# Shaping a minibinder against a YwqK family antitoxin

The starting design is a 65-residue minibinder that lays its second helix and first strand against the β-sheet of its target, a YwqK family antitoxin from Cytophagales. Every structure and binding outcome here comes from computation, not experiment.

Target sequence: MLAAALAACQAPRGPVGFWSRNRLDAQQERHGPWRAYFDSAATKLASRGHYRHGRPRGHWRYYAYQGQLDHDDRYRSGGLMLVRHFHANGQVARQGQAHLESDSAVVQYYWFGRWLLYDTIGREIGWELYDKGYRMAQGKGATNVSHKPRSSRQGSK

Starting binder: MDVEKIKKELEEIVKANPDASPEELVKIFLEYLIAKYGEPFKVKAEGDYFVIESPELPFFVPKKQ

Predicted complex (target, then binder):
């Protein structure tokens, strides 16, 4: 009996003909439409998107076990990702940028730049600033621009 | 923060995703930790391990069982 191990995390195919997904390319890498599930019976969708030769591309959606959208990613060039996290009610809770970075020794994923935070009705309530995954600063409310008039310097010193 | 509990949770994620690349798993780990624990960690794949850097101390999750 040489049945391939039915890995619980393998993304099983949907119905034939309508759900042509979870395929591999000639190099045995994920390619085309892709869906992953929390369970082996494929009843709890965990994520969906596309791969191109083993690399995720385009718009990826990730779901909570209860079925609501938890976060999504939009893959851009150079490993840049635009990321949104959602409240349980579907409103954006937090959004910003992430980078997926690889070199010969290390693969890492980190948030960077400015991230905006929102309440459950879509009001901006804060911000965070990241540098390679480390929170460098944060604040509450919408950006309060403190514009102070420039002083004219006319005296002699 | 219970590092042994988190480590076990991440090990289960590795088991659940046998076809995932290190690039995919570092992202899955970070997003899982954010969703469950409310703040970002730094996650790396290096050598035979994933390295999870929390505000306190880093810990390690083997890439293979």
């Amino acid at each position: 009996m040489l049945a391939a191990a039915l890995a619980a995390c393998q993304a099983p195919r949907g119905p034939v003909g309508f759900w042509s997904r979870n395929r591999l390319d000639a190099q045995q890498e994920r390619h085309g439409p892709w869906r992953a599930y929390f369970d082996s019976a494929a009843t709890k969708l965990a994520s969906r998107g596309h791969y191109r030769h083993g690399r995720p591309r385009g718009h990826w959606r990730y779901y909570a076990y209860q079925g609501q959208l938890d976060h999504d990613d939009r893959y851009r060039s150079g490993g840049l990702m635009l990321v949104r996290h959602f409240h349980a009610n579907g409103q954006v809770a937090r959004q910003g940028q992430a980078h997926l970075e690889s070199d010969s020794a290390v693969v890492q994923y980190y948030w960077f730049g400015r991230w905006l935070l929102y309440d459950t009705i879509g009001r901006e309530i804060g911000w965070e600033l990241y540098d390679k995954g480390y929170r460098m600063a944060q604040g509450k409310g919408a950006t309060n621009v403190s514009h102070k008039p420039r002083s004219s310097r006319q005296g002699s010193k | 923060m219970d590092v042994e509990k988190i480590k076990k949770e991440l090990e289960e994620i590795v088991k659940a995703n046998p076809d995932a690349s290190p690039e995919e798993l570092v992202k899955i780990f970070l997003e899982y930790l954010i969703a469950k624990y409310g703040e970002p960690f730094k996650v790396k794949a290096e050598g035979d391990y994933f390295v999870i850097e929390s505000p306190e101390l880093p810990f390690f999750v083997p890439k293979k069982q």

On the binder's strand, Val43 and Ala45 form backbone hydrogen bonds with target Tyr109 and Val107. From its helix, Val26 and Leu30 rest on target Tyr109, while Glu24 and Lys27 form salt bridges with target Arg30 and Asp73. Binder Ile34 and Pro40 meet target Trp111.

Each candidate is made from, and compared with, the template, meaning the best design so far.

## K42W

What does a bulky aromatic do in the loop just before the binder's first strand?

Result: Computed binding holds about level, and the template stays. Lys42 only grazes the target, whereas Trp42 hydrogen-bonds to target Gln108 and lies against Tyr110 and Lys132. Binder Glu31 loses its hydrogen bond to target Tyr109, which may offset the gain.

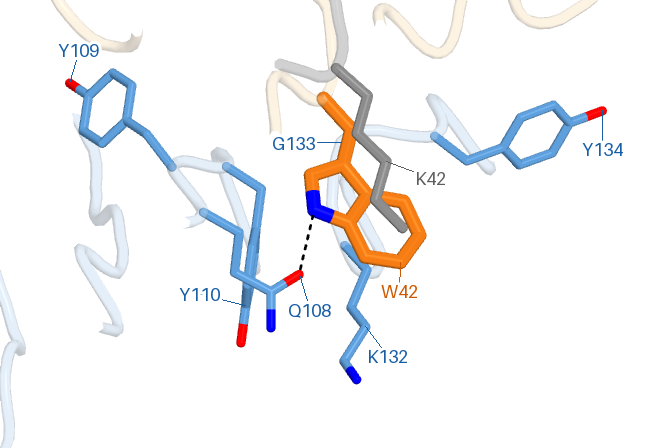
K42W near target Gln108, Tyr110 and Lys132, with the old side chain gray, the new one orange and target residues blue. Each close-up shows one of several predicted models, with close polar atoms joined by dashes; some don't hold up in repeat predictions, and the text doesn't count them.

## P18A + K27P + G47A

What follows from a proline in the second helix and two alanines in loops?

Result: Computed binding goes down, with no reliable placement of the binder. Proline removes Lys27's salt bridge to target Asp73 and probably disturbs the helix. The loop residues had little or no target contact, though their substitutions could also contribute.

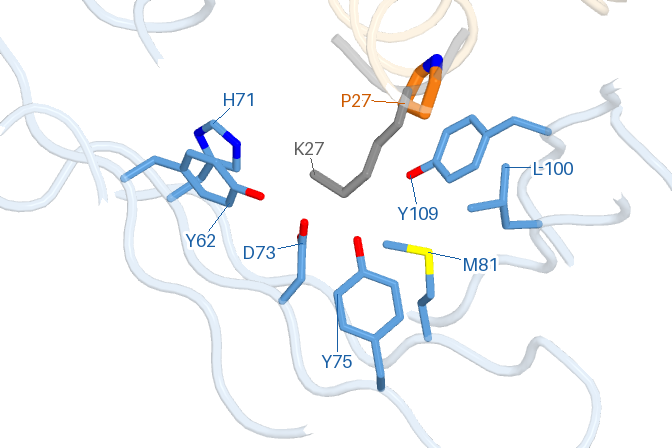
K27P beside target Asp73, Met81 and Tyr109.

## L30K + A35R + P55K

How does the binder fare with added positive charge in the second helix and a loop?

Result: Down goes computed binding, and the pose becomes uncertain. Neither Ala35 nor Pro55 steadily touched the target. A plausible cost is putting a charge where the binder's nonpolar Leu30 covered target Tyr109.

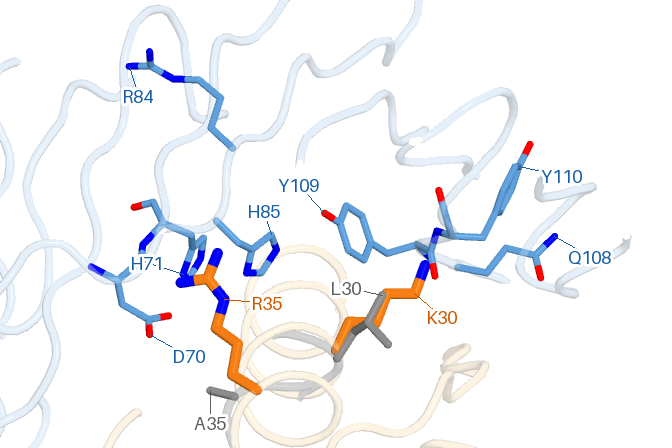
A35R and L30K, overlaid on the earlier pose, with target His71, His85 and Tyr109.

## A16E + L30M + E53A

Suppose the second helix takes a methionine, the first gains a glutamate and a loop loses one?

Result: Computed binding goes up, and this candidate becomes the template. Met30 keeps leucine's contact with target Tyr109, and its flexible, sulfur-containing chain may suit the ring better. Glu16 has no steady partner, while Ala53 trades a hydrogen bond to target Tyr134 for packing. No single substitution can be credited.

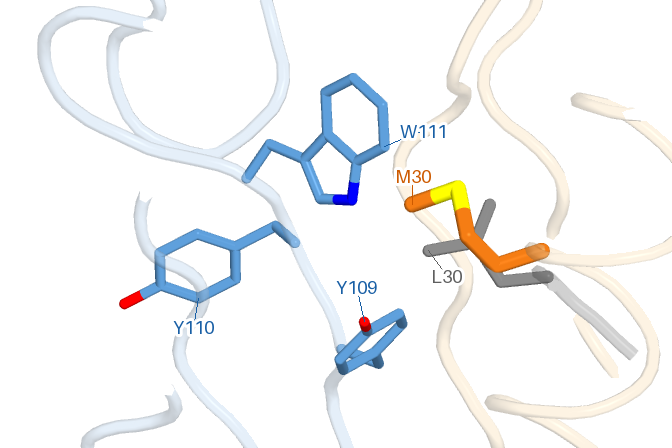
L30M beside target Tyr109, Tyr110 and Trp111.

## V26T + M30L + K42E

What happens when the helix takes threonine and regains leucine while loop position 42 reverses its charge?

Result: The combination sends computed binding down and leaves no dependable pose. Threonine puts a hydroxyl where binder Val26 met target Val107 and Tyr109, a likely mismatch. Lys42, which in this template hydrogen-bonds to target Gln108, is also replaced, so the cause is unresolved.

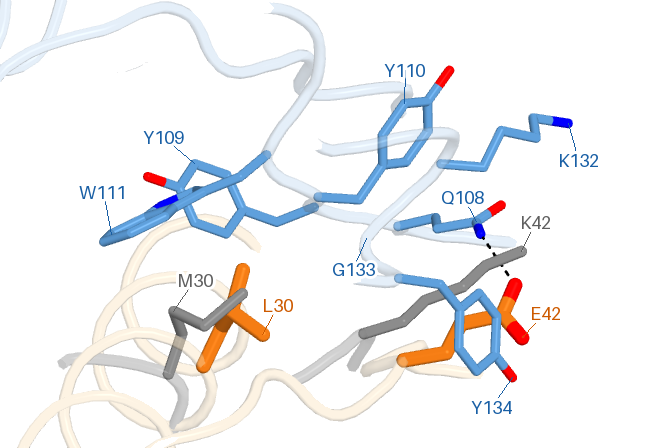
K42E and M30L near target Gln108, Tyr109 and Tyr110.

## E23Y + V26T + M30L

Does the same helix pair behave differently alongside a tyrosine at position 23?

Result: Again computed binding goes down, without a trustworthy pose. All three replaced residues leaned on target Val107 or Tyr109. Because the starting design docks with Leu30, suspicion falls more on the recurring V26T, though it is never tested alone.

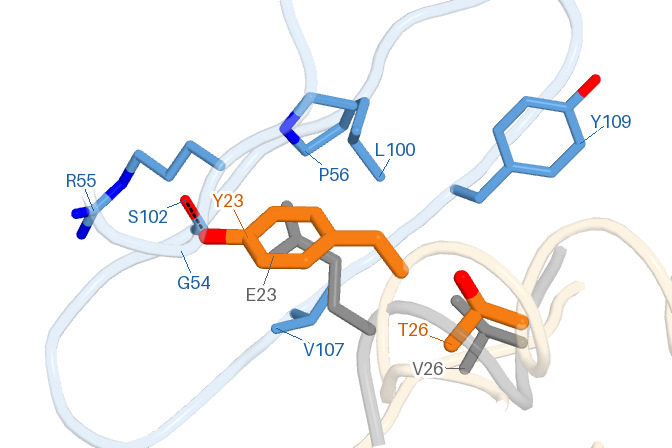
E23Y and V26T near target Leu100, Val107 and Tyr109.

## M30Q + E31D + A45K

What about an amide and a shorter acid in the helix, with lysine in the strand?

Result: Computed binding goes down sharply, and the binder's position is unresolved. Glutamine offers target Tyr109 a more polar partner than methionine, and aspartate may not reach target His85 as Glu31 did. Lysine could also crowd the strand pairing at target Val107.

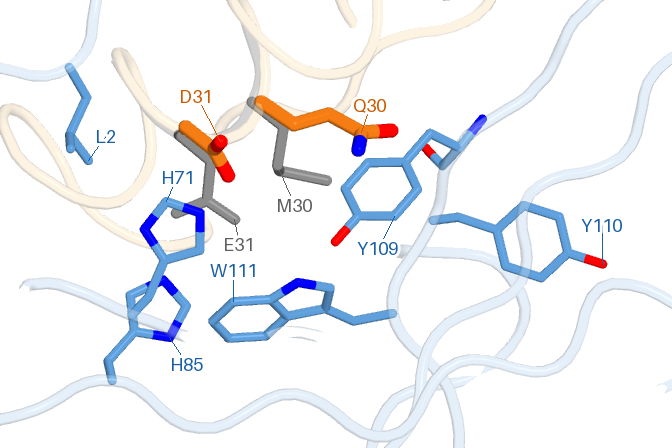
E31D and M30Q, overlaid on the earlier pose, near target His71, His85 and Tyr109.

## I28H + E31R + E39A

How does the design respond to histidine and arginine in the helix, with one acid fewer in the following loop?

Result: Computed binding goes a long way down, with no credible pose. Arginine might seem a good match for target Asp70 and Asp73, which sit near binder Glu31. However, the candidate gives up that glutamate's hydrogen bond to target His85, Glu39's salt bridge to target Arg135 and Ile28's contact with target Ala3.

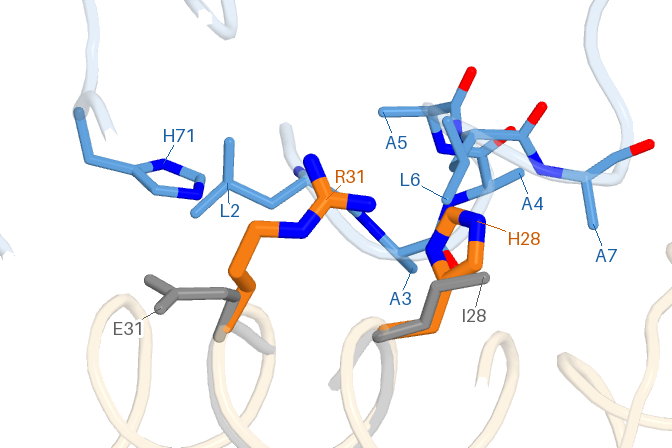
E31R and I28H, overlaid on the earlier pose, near target Ala3 and His71.

## K42P

What does proline do just ahead of the strand?

Result: Computed binding goes up substantially, making this the template. Pro42 gives up lysine's hydrogen bond to target Gln108 and sits against Tyr110 and Gly133. Binder Met30 now reaches target Tyr110 and Trp111 as well as Tyr109. Since tryptophan's added contacts changed little, proline may work by restraining the backbone in a shape that seats the helix better.

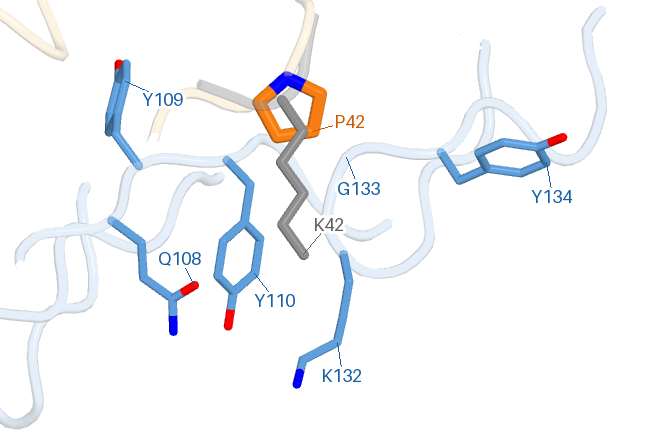
K42P beside target Gln108, Tyr110 and Gly133.

## K27F + M30I + V43W

What comes of aromatics in both helix and strand, together with a branched residue at position 30?

Result: These take computed binding steeply down, and no convincing pose emerges. Phenylalanine cannot reproduce Lys27's salt bridge to target Asp73 or its hydrogen bonds to target Tyr62 and Tyr75. Isoleucine lacks methionine's reach, and tryptophan may crowd the strand.

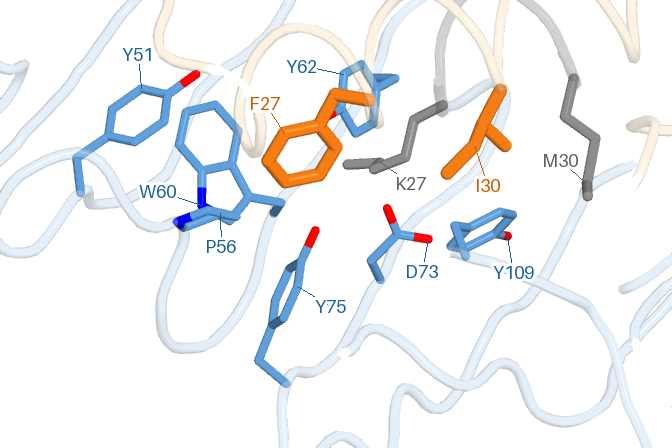
K27F and M30I with target Tyr62, Asp73, Tyr75 and Tyr109.

## P42L

How does leucine, also nonpolar, compare with proline in this loop?

Result: With leucine, computed binding goes far down. Leu42 still touches target Tyr110 and exchanges Gly133 for Lys132, but binder Met30 loses target Tyr110 and Trp111. This supports the idea that proline's backbone shape matters more than its nonpolar surface.

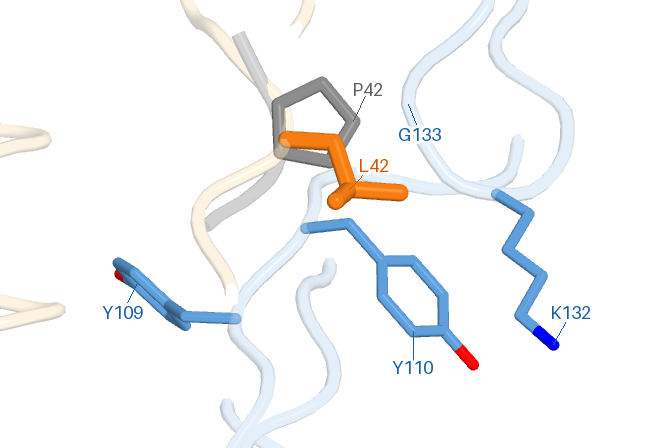
P42L near target Tyr110, Lys132 and Gly133.

## E16F + D19N + I34A

What if two acids become neutral and a side chain on the second helix shrinks?

Result: Computed binding goes down markedly. Phe16 settles on target Leu6, and Asn19 makes a backbone hydrogen bond to target Arg30, where both predecessors made only glancing contact. Ala34 still meets target Trp111 but presumably covers less of the ring than isoleucine. Binder Glu31 also stops packing against target His85.

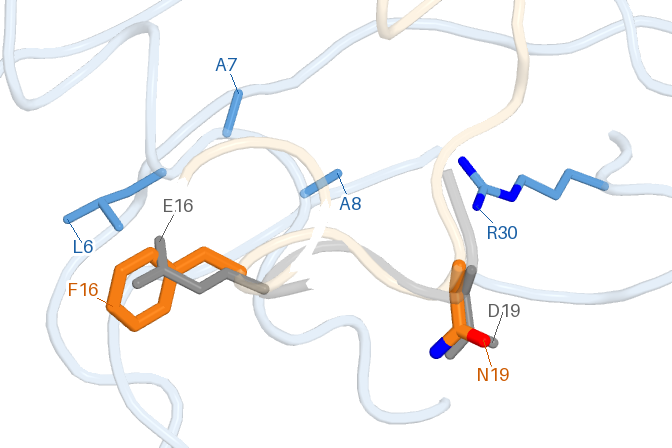
E16F and D19N near target Leu6, Ala8 and Arg30.

## E23M + Y32L + P42Q

How do methionine and leucine in the helix combine with glutamine in the loop?

Result: Together they bring computed binding down by a wide margin. Met23 exchanges a hydrogen bond to target Ser102 for nonpolar contacts, and Leu32 largely loses target Leu6. Gln42 hydrogen-bonds to target Gln108 and the Lys132 backbone, yet binder Met30 again loses target Tyr110 and Trp111, suggesting that proline's removal contributes.

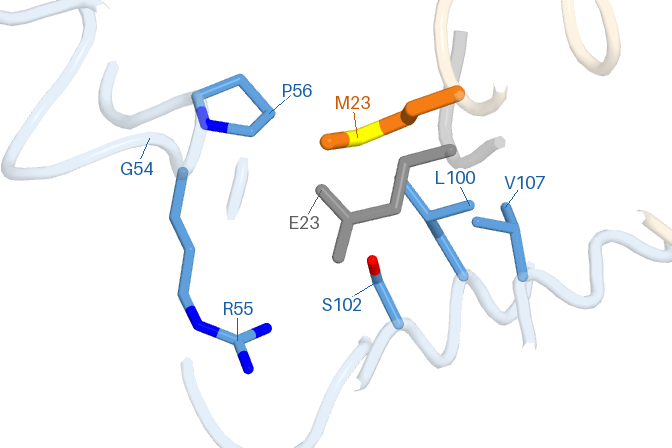
E23M among target Pro56, Leu100, Ser102 and Val107.

## L25M + F29L + A53E

What is the effect of two nonpolar swaps in the helix and glutamate's return to loop position 53?

Result: Up goes computed binding, and all three substitutions enter the template. Positions 25 and 29 have no steady target contact before or after, and Glu53 only brushes target Gln108. Binder Glu23 gains contact with target Leu100. Internal repacking is possible, but the contacts do not clearly explain the gain.

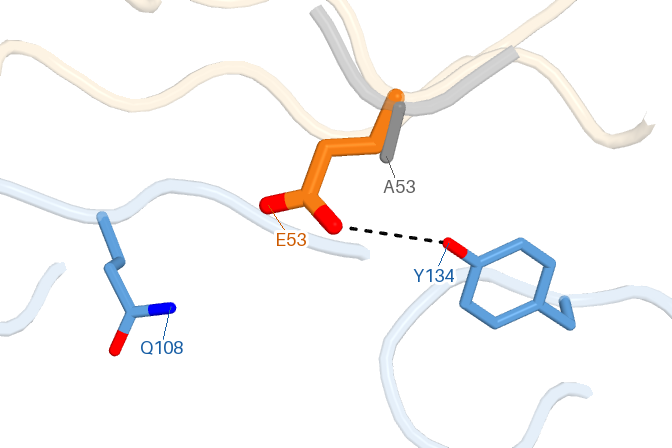
A53E near target Gln108 and Tyr134.

## N17M + P40L + E53W

Suppose three loop positions take larger, hydrophobic side chains?

Result: Computed binding goes down heavily. Met17 loses asparagine's hydrogen bond to the backbone of target Ala8, and Trp53 finds little to touch. Leu40 keeps target Trp111 and Tyr130, but binder Lys27 trades its hydrogen bonds to target Tyr62 and Tyr75 for one to His71, perhaps reflecting a poorer fit.

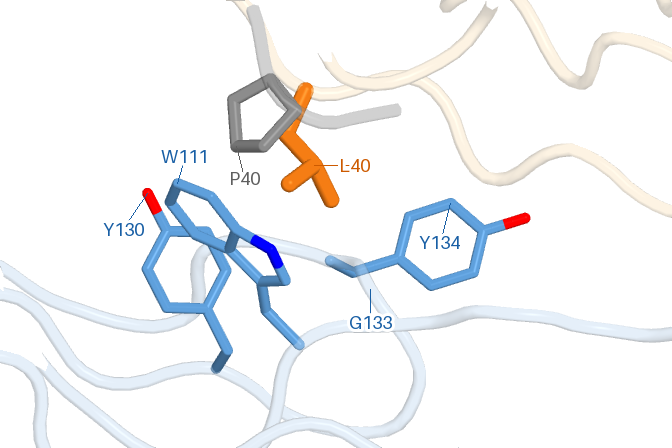
P40L beside target Trp111, Tyr130 and Gly133.

## E16A + V26P + P42K

What happens when positions 16 and 42 revert and proline enters the second helix?

Result: Computed binding goes far down, and the binder adopts a different pose. Pro26 loses valine's contact with target Tyr109 and only skims Val107. Lys42 lies on target Val106 and Gln108 instead of Tyr110 and Gly133. A distorted helix and a looser loop may both contribute.

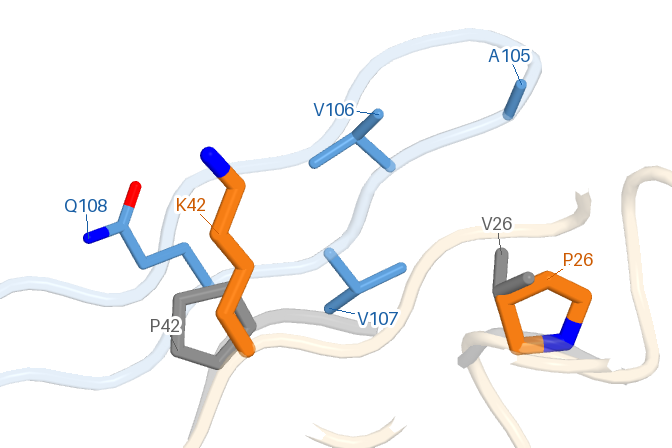
P42K and V26P, with the old binder overlaid on the new pose, near target Val106, Val107 and Gln108.

## V43Y

How does the strand respond to tyrosine alone?

Result: This one substitution drives computed binding down sharply. The backbone hydrogen bond to target Tyr109 survives, but neighbouring binder Pro42 leaves target Tyr110 for Tyr134. The larger side chain probably nudges the loop out of place.

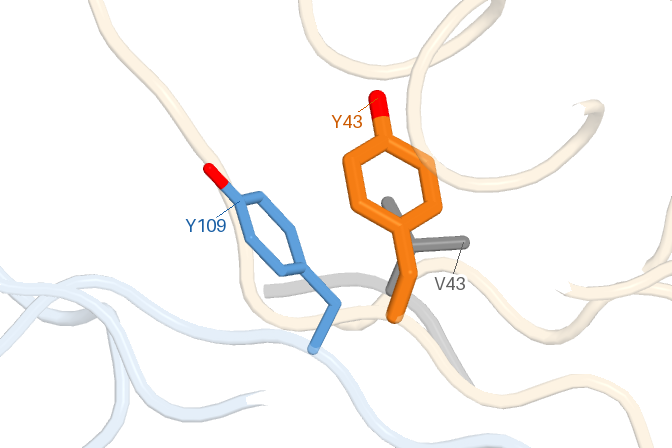
V43Y beside target Tyr109.

## E24D

Does the length of this acid in the second helix matter?

Result: Computed binding is essentially unchanged, so the template keeps glutamate. Asp24 preserves both the salt bridge to target Arg30 and the hydrogen bond to target Tyr51, suggesting that either acid can reach.

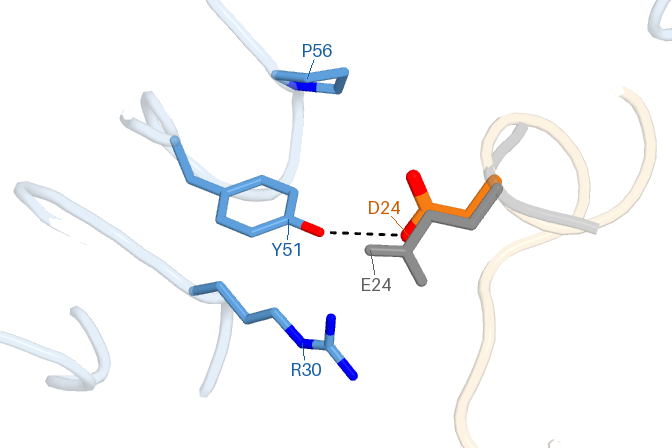
E24D near target Arg30 and Tyr51.

## A16E + L25M + F29L + L30M + K42P

The best design overall carries these five substitutions, with position 53 back at its original glutamate. Its computed binding is far above that of the start, and its interface is predicted with confidence.

Final binder: MDVEKIKKELEEIVKENPDASPEEMVKILMEYLIAKYGEPFPVKAEGDYFVIESPELPFFVPKKQ

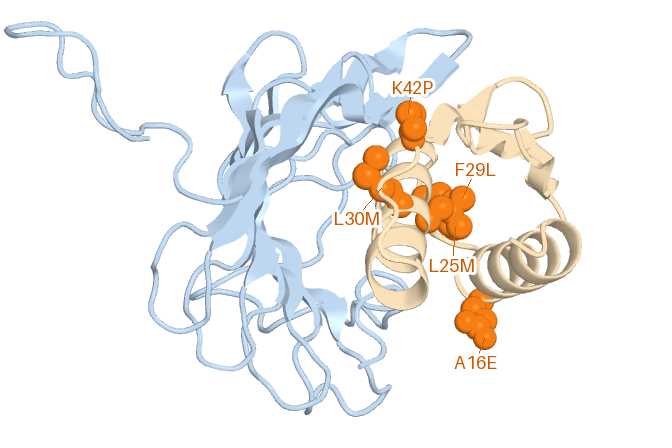
The whole final complex, with the target pale blue, the binder pale orange and side chains that differ from the start as orange spheres.

## What this target wants from a binder

The predictions favor a binder strand paired through positions 43 and 45 with target Tyr109 and Val107. The clearest evidence, from single substitutions, supports proline at 42 and compact valine over tyrosine at 43.

On the binder's helix, they favor nonpolar Val26, Met30 and Ile34 over the target surface running from Val107 to Trp111, with binder Pro40 alongside. Polar partners border this patch: either acid at 24 for target Arg30 and Tyr51, lysine at 27 for target Asp73, Tyr62 and Tyr75, and glutamate at 31 for target His85. Except at 24, these preferences rest on combined substitutions and are less certain.

The predictions disfavor proline at binder positions 26 or 27, polar side chains at 26 or 30, and aromatic bulk at 43. They also warn against gaining local contacts at 42 at the expense of Met30's fit against target Tyr110 and Trp111.